# Fitting a nanobody to a Microbulbifer STAS/SEC14 protein

The surface this nanobody covers is mostly helical, with aliphatic and aromatic side chains lying alongside an arginine and a glutamine. It belongs to a STAS/SEC14 domain-containing protein from Microbulbifer. Nothing here is measured in a lab: structures and outcomes alike come from computation.

Target sequence: MGFQIRFNSAVRTVSAIFFDRVELADKIASARQVAEKYGHLNPLSILVDVRNADIDMTIEERRQFGAFAAHLPGLSHARIAVLHAADRNANVVINSTAQSEGMHIVEFVSEQAALNWLRSADTSDVPAGH

Starting nanobody: EVKLVESGGGLVQPGGSLRLSCAASGFTGRILLMGWYRQTPGKQRDLVADILNSGVAIYGDSVKGRFTISRDNTKNTVYLQMNSLKPEDTAVYYCAAFLIGRLSRWYWGQGTQVTVSS

Here is the predicted structure of the unmutated complex.
């Protein structure tokens, strides 16, 4: 099983960290765990870290998971930052499928940029996008 | 019309066993997974078990080690073997399937009552 779910209460951010071989069942199990434990949070901010993951899924499986995640109660309302390696976006088919189904996902190569984006919804005295 | 039909519910004593069945029909897409959820009055539906086409199963924490989900892919049927039943397992059990197709979505059965009581 190549994932770990952590919660940082100081910034109210769930981290889903993927590593080693990651298959469709691992992705579904991780999504289920986040939805069950943290789906009550609103807003729900999630950092998905795939920098060290070998995602062993076919293109069709990636599309299937993207659609599943976008419709999973407890997960579908989340703001998701996907942190990927600079030279490889292992999650791109998953991300684009979930986005087409209405999920709020943004991709990053910098951990700090990802965290800044996740926190930007909580900064009411700073103009967005400037 | 997509249809999920549950069977096998009923009344059983604590420590007893039941086997639920759910058959899916009427779909034109591909079933990604099928599973079982349960609901007591006034509460949200809780995950009991999912099973993927590969046969990999995912269980809710309260049923691990007691319940076993299995699938017959040739019939698009899933089974839930429920052992060591407790009064806390009393609920309406719903079959669910997530279908991938032109519109990806969840489908739900009508539910079957399981009652665990002396």
């Amino acid at each position: 099983m190549g994932f770990q779910i952590r919660f940082n209460s100081a910034v109210r951010t769930v981290s889903a960290i993927f590593f080693d071989r990651v298959e469709l069942a691992d992705k579904i199990a991780s999504a289920r765990q986040v939805a069950e434990k943290y789906g009550h949070l609103n807003p729900l901010s999630i950092l998905v870290d795939v920098r060290n993951a070998d995602i062993d899924m076919t293109i069709e499986e990636r599309r299937q998971f993207g659609a599943f995640a976008a419709h999973l109660p407890g997960l579908s309302h989340a703001r998701i930052a996907v942190l990927h390696a600079a030279d490889r976006n292992a999650n791109v088919v998953i991300n684009s499928t979930a986005q087409s189904e209405g999920m709020h996902i943004v991709e990053f190569v910098s951990e700090q940029a990802a965290l800044n984006w996740l926190r930007s919804a909580d900064t009411s005295d700073v103009p967005a996008g400037h | 019309e997509v249809k999920l039909v549950e069977s096998g519910g009923g009344l059983v004593q604590p420590g007893g066993s039941l086997r639920l069945s759910c058959a899916a029909s009427g779909f034109t897409g591909r079933i990604l997974l099928m599973g079982w959820y349960r609901q007591t009055p006034g509460k949200q539906r809780d995950l009991v078990a999912d099973i993927l086409n590969s046969g990999v199963a995912i269980y809710g924490d309260s049923v691990k080690g007691r319940f076993t989900i299995s699938r017959d892919n040739t019939k698009n049927t899933v089974y839930l073997q429920m052992n060591s039943l407790k009064p806390e397992d009393t609920a309406v059990y719903y079959c669910a399937a997530f279908l991938i197709g032109r519109l990806s979505r969840w489908y739900w059965g009508q539910g079957t009552q399981v009652t665990v009581s002396s």

Numbering runs sequentially along each chain, not by an antibody scheme. Initially, the binder's CDR2 covers target A25, I28 and A29, while its D50 forms a salt bridge with target R32, which framework Y37 and L47 also touch. CDR1 rests on target I28 and F68, and CDR3 on Q64, A67, F68 and H71. Each step makes replacements in the template, the best binder so far.

## W106Y

Does W106Y help or harm predicted binding?

It harms it badly. In CDR3, W106 lies against target F68 and hydrogen-bonds to the backbone of H71. The tyrosine variant cannot be placed reliably, perhaps because its smaller ring cannot serve both roles here.

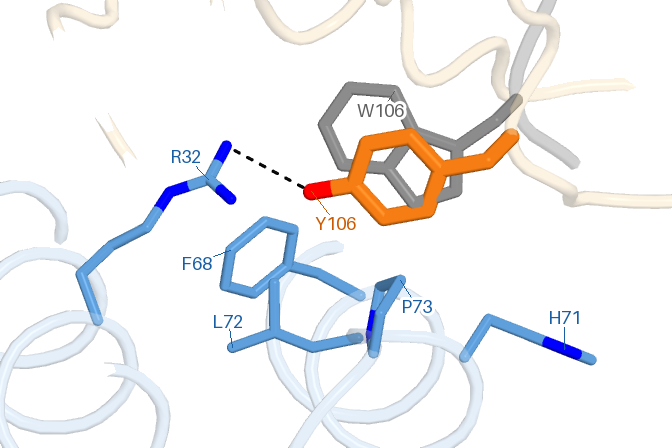
W106Y near target F68 and H71, with the old side chain gray, the new one orange and target residues blue. Dashes in these pictures mark polar contacts in a single prediction; some don't hold up in repeat predictions, and the text doesn't count them.

## R30N, D50S and F98H

If built, would the R30N, D50S and F98H variant outbind the template?

Probably not; it is predicted to fall far short, with no dependable pose. In the template, R30 grazes target E60 and Q64, D50 pairs with R32, and F98 covers A67, F68 and H71. Losing either the charge pair or the hydrophobic ring could be responsible.

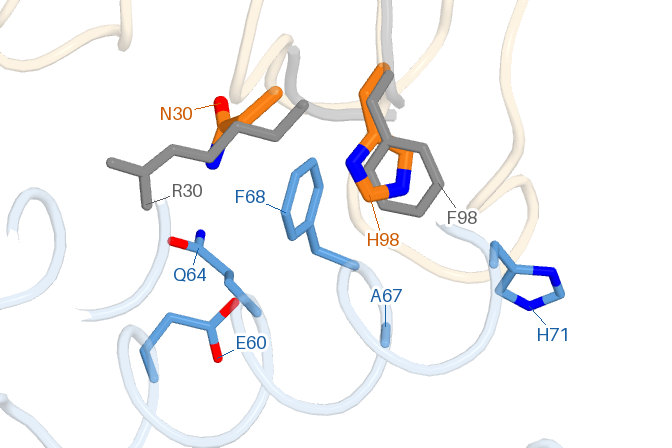
F98H and R30N, laid onto the earlier pose, near target E60, Q64, F68 and H71.

## I58F and I100V

Do I58F and I100V enhance modelled binding?

Yes, and both enter the template. In CDR2, F58 keeps isoleucine's contacts with target I28 and A29 and adds A25, while V100 in CDR3 still meets Q64. Binder L52 and V56 ease off A25, and L33 off I28. A broad ring may suit the small alanines, though neither replacement is tested alone.

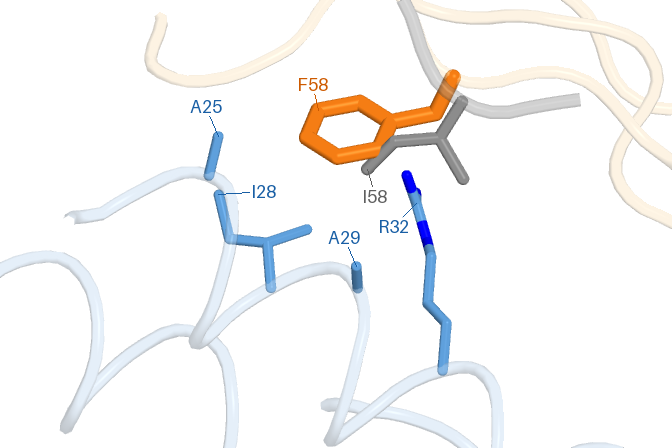
I58F beside target A25, I28, A29 and R32.

## L32F, L33M and F98M

With L32F, L33M and F98M, would the binder hold on more firmly?

No, less firmly, by prediction. In CDR1, F32 adds target L24 and I28, and M33 adds I28. In CDR3, M98 keeps F68 and H71 but loses A67. Wider contact evidently need not mean a better fit.

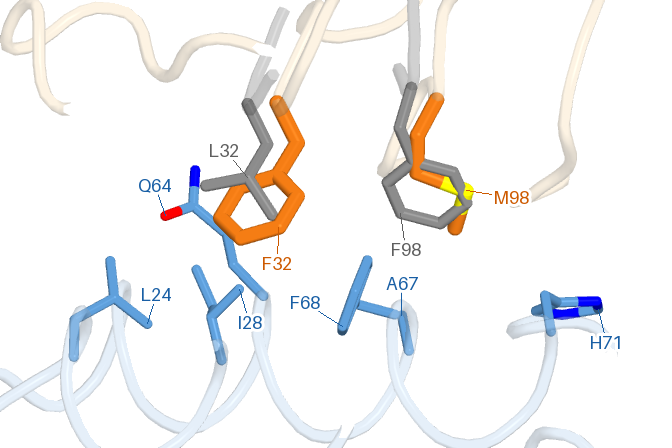
L32F and F98M among target L24, I28, A67 and F68.

## W106Y

Any predicted binding penalty from W106Y on the present template?

Yes, a heavy one. Tryptophan presses against target F68, whereas tyrosine only brushes F68 and R32. Binder Y37 also loses its hydrogen bond to R32. The smaller ring seems to give up packing without compensation.

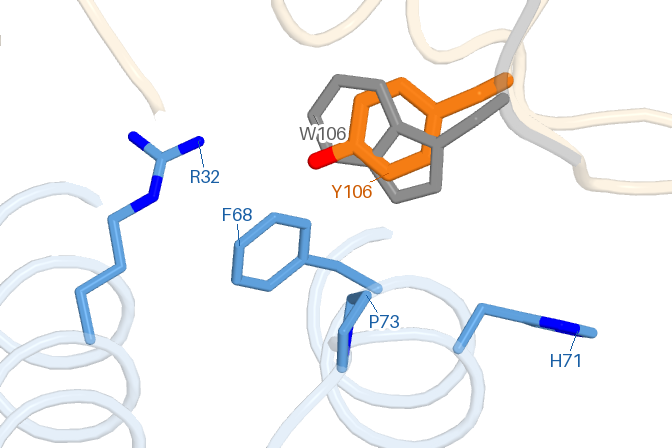
W106Y near target R32, F68, H71 and P73.

## L33F and V100L

Do L33F and V100L help or harm computed binding?

They harm it greatly, leaving the binder's placement uncertain. Binder L33 ordinarily sits against target F68, and V100 against Q64. Both replacements add bulk, so crowding is plausible.

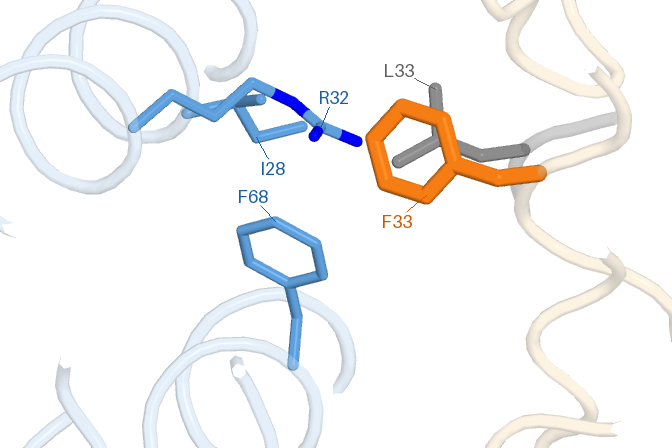
L33F beside target I28, R32 and F68.

## R30Q, F58W and F98M

Would a variant built with R30Q, F58W and F98M beat the template?

Probably not; predicted binding is far weaker. Binder R30 only skims target Q64, but F58 covers A25, I28 and A29, and F98 covers A67, F68 and H71. Altering both rings may unsettle both patches, though no trustworthy pose emerges to show it.

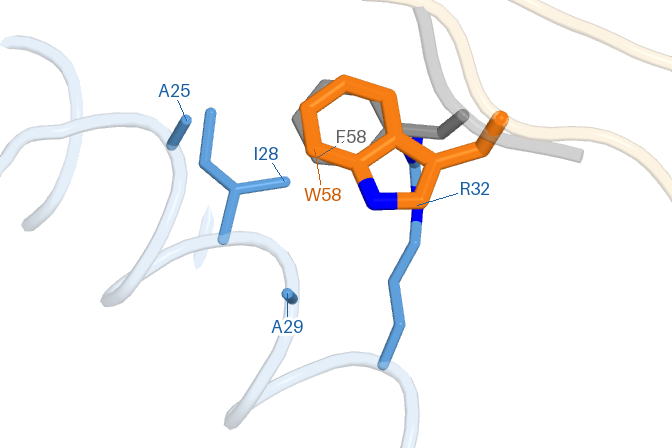
F58W near target A25, I28, A29 and R32.

## R30Y, V56H and F58W

Given R30Y, V56H and F58W, would the binder grip more firmly?

No, its modelled grip is about as before, and the template stays. Binder Y30 and H56 turn glancing contacts into packing on target Q64 and A25, respectively. Meanwhile W58 loses A29, L52 loses L24, and Y37 loses its hydrogen bond to R32. Gains and losses may cancel.

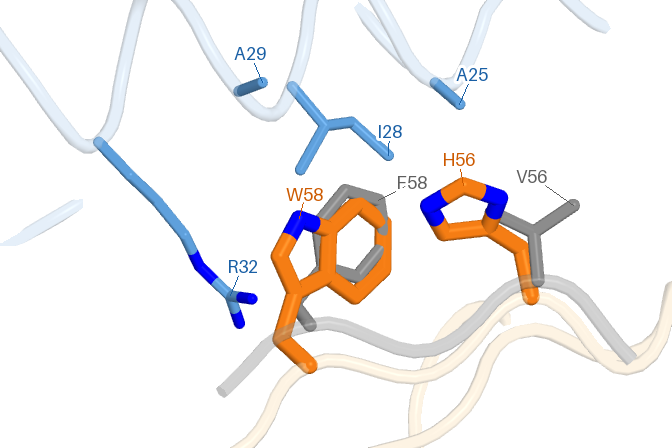
F58W and V56H beside target A25, I28 and A29.

## F58T and F98T

Any binding penalty expected from F58T and F98T?

Yes, a severe one, and no convincing pose remains. Small, polar threonines probably cannot replace the rings that cover target A25, I28 and A29 on one patch and A67, F68 and H71 on the other.

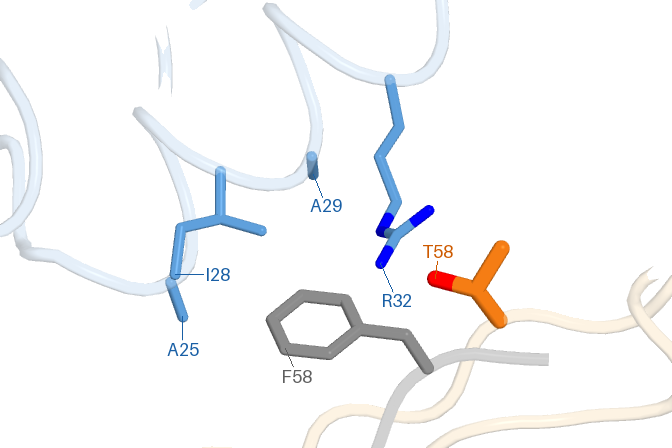
F58T near target A25, I28 and A29.

## F58L

Does F58L alone help or harm predicted binding?

It harms it sharply. Phenylalanine spans target A25, I28 and A29, while leucine leaves the docking unresolved. Hydrophobicity alone seems insufficient. Since isoleucine supports a pose in the starting design, shape and surrounding residues probably matter too.

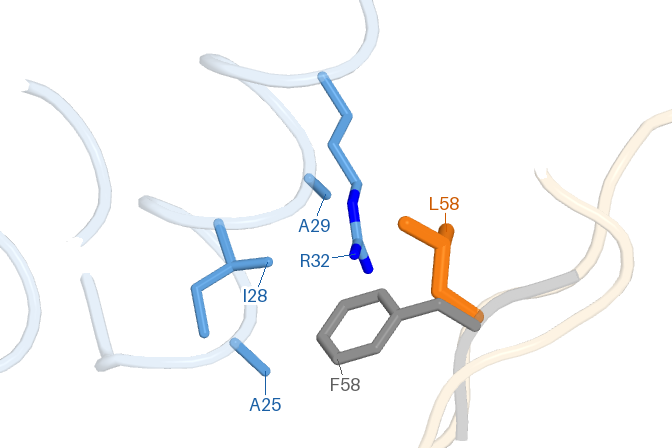
F58L, laid onto the earlier pose, near target A25, I28 and A29.

## F58I and W106L

Assuming it were built, would the F58I and W106L variant bind better?

Probably not; it is computed to be far worse, with no reliable placement. Position 58 reverts to its starting residue, losing the ring over target A25, I28 and A29, while position 106 loses its ring against F68. Either loss could contribute.

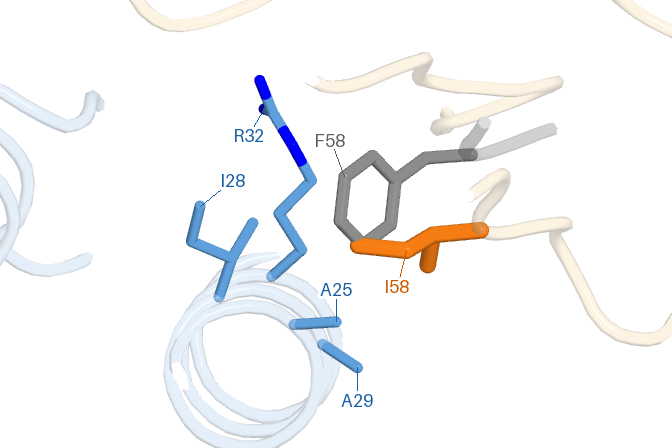
F58I beside target A25, I28 and A29.

## W106F

Does W106F enhance modelled binding?

No, it greatly reduces it. Phenylalanine retains tryptophan's contact with target F68 and also reaches the loop residues L72 and P73. These contacts do not explain the drop.

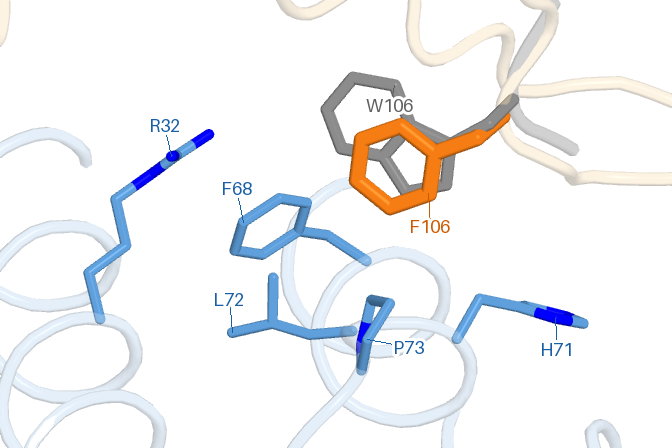
W106F near target F68, L72 and P73.

## R30S

With R30S, would the binder hold the target more firmly?

Yes, more firmly in the prediction, and S30 joins the template. The long CDR1 arginine hardly reaches target Q64, whereas serine hydrogen-bonds to it. A short hydroxyl side chain may meet the glutamine with less flexibility to surrender.

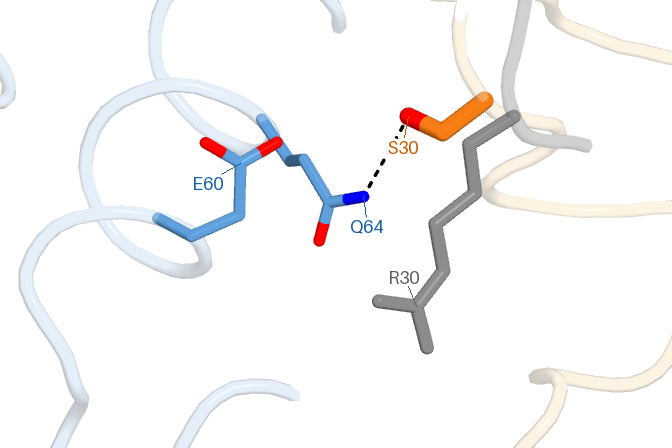
R30S beside target E60 and Q64.

## F98L

Any computed binding penalty from F98L?

Yes, a large one. Binder F98 nestles against target A67, F68 and H71, and with leucine the complex becomes uncertain. This lone replacement suggests that a flat ring suits those aromatic neighbours better than a branched chain.

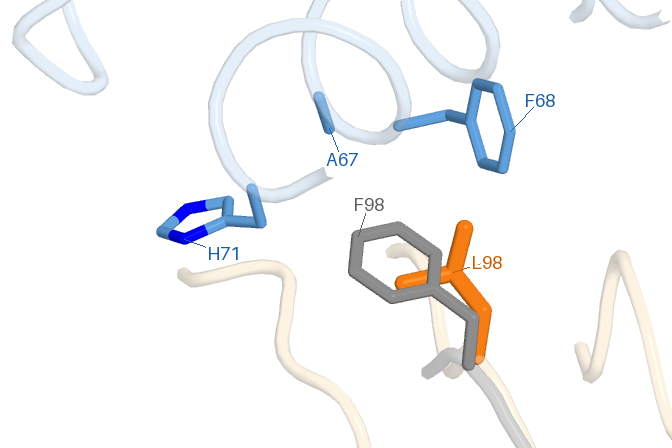
F98L near target A67, F68 and H71.

## S54G

Does S54G help or harm predicted binding?

Neither, really, so the template keeps serine. This CDR2 position makes no lasting target contact with either residue. Binder L52 gains contact with target A25, without evident benefit.

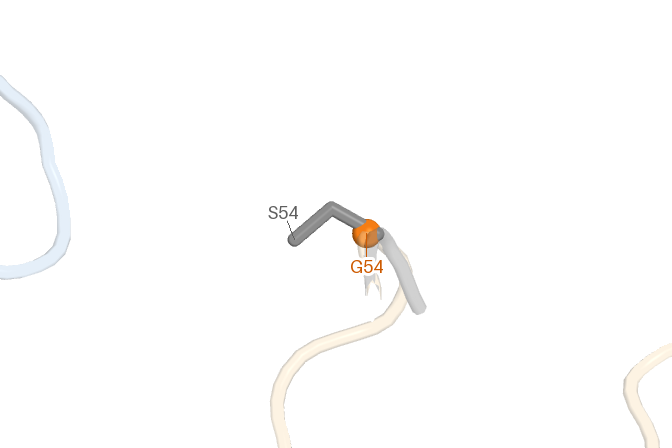
S54G, with no target residue close enough to draw.

## L99I, R105G and W106Y

If built, would the L99I, R105G and W106Y variant outbind the template?

Most likely yes, according to the prediction, and all three CDR3 replacements are kept. Position 99 still has no steady target contact, and G105 newly grazes target H71. Y106 trades packing on F68 for a hydrogen bond to R32. Elsewhere, binder L52 gains A25, Y37 loses its hydrogen bond to R32, and S104 loses its backbone bond to H71.

Because W106Y alone does so poorly on earlier templates, its surroundings probably matter. Glycine may let the loop reposition tyrosine, but no variant isolates that effect.

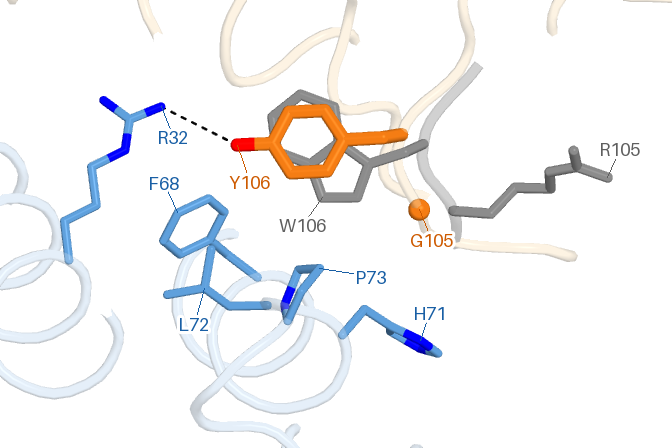
W106Y and R105G near target R32, F68 and H71.

## D50T

Does D50T enhance computed binding?

No, it reduces it steeply. In CDR2, the salt bridge to target R32 becomes a hydrogen bond from a neutral side chain. Binder Y106 also loses its bond to R32, and L33 its contact with I28. Aspartate's charge may both attract the arginine and position it for other partners.

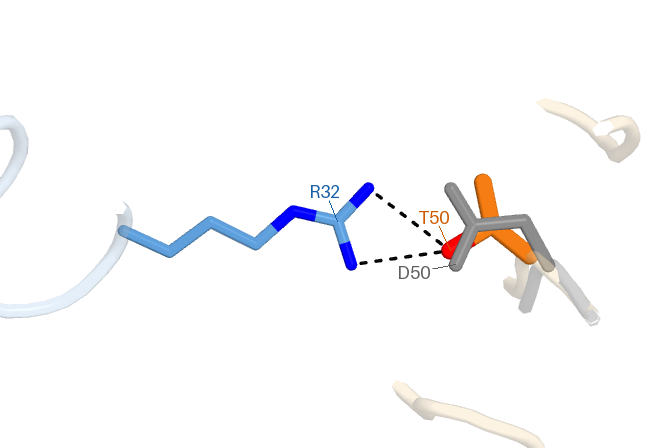
D50T beside target R32.

## What does this target want from a binder?

The best design carries R30S, I58F, L99I, I100V, R105G and W106Y, and is predicted to bind far better than the start.

Final nanobody: EVKLVESGGGLVQPGGSLRLSCAASGFTGSILLMGWYRQTPGKQRDLVADILNSGVAFYGDSVKGRFTISRDNTKNTVYLQMNSLKPEDTAVYYCAAFIVGRLSGYYWGQGTQVTVSS

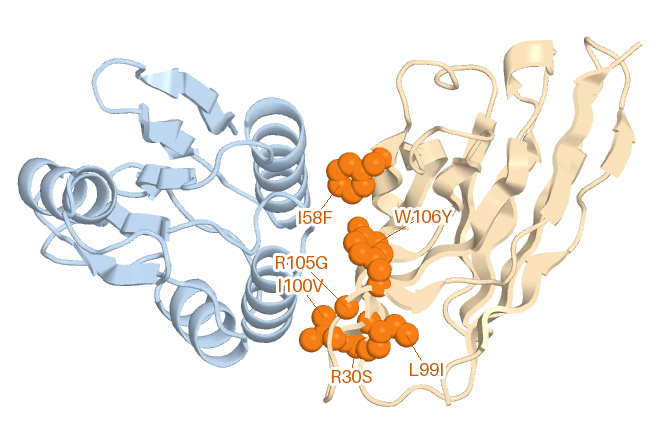
The final complex, with the target pale blue, the binder pale orange and side chains that differ from the start as orange spheres.

The predictions favor a negative charge at binder position 50 facing target R32, phenylalanine at 58 over A25 and I28, and phenylalanine at 98 against A67, F68 and H71. Serine at 30 adds a hydrogen bond to Q64, while binder L32, L33, L52 and V100 supply the surrounding packing. Position 106 depends on context: tryptophan beats every lone replacement tried, and tyrosine succeeds only in the design that also has S30, I99 and G105.

The predictions disfavor neutralizing D50, putting leucine in place of either phenylalanine, and the tested combinations that add bulk at binder positions 32 and 33.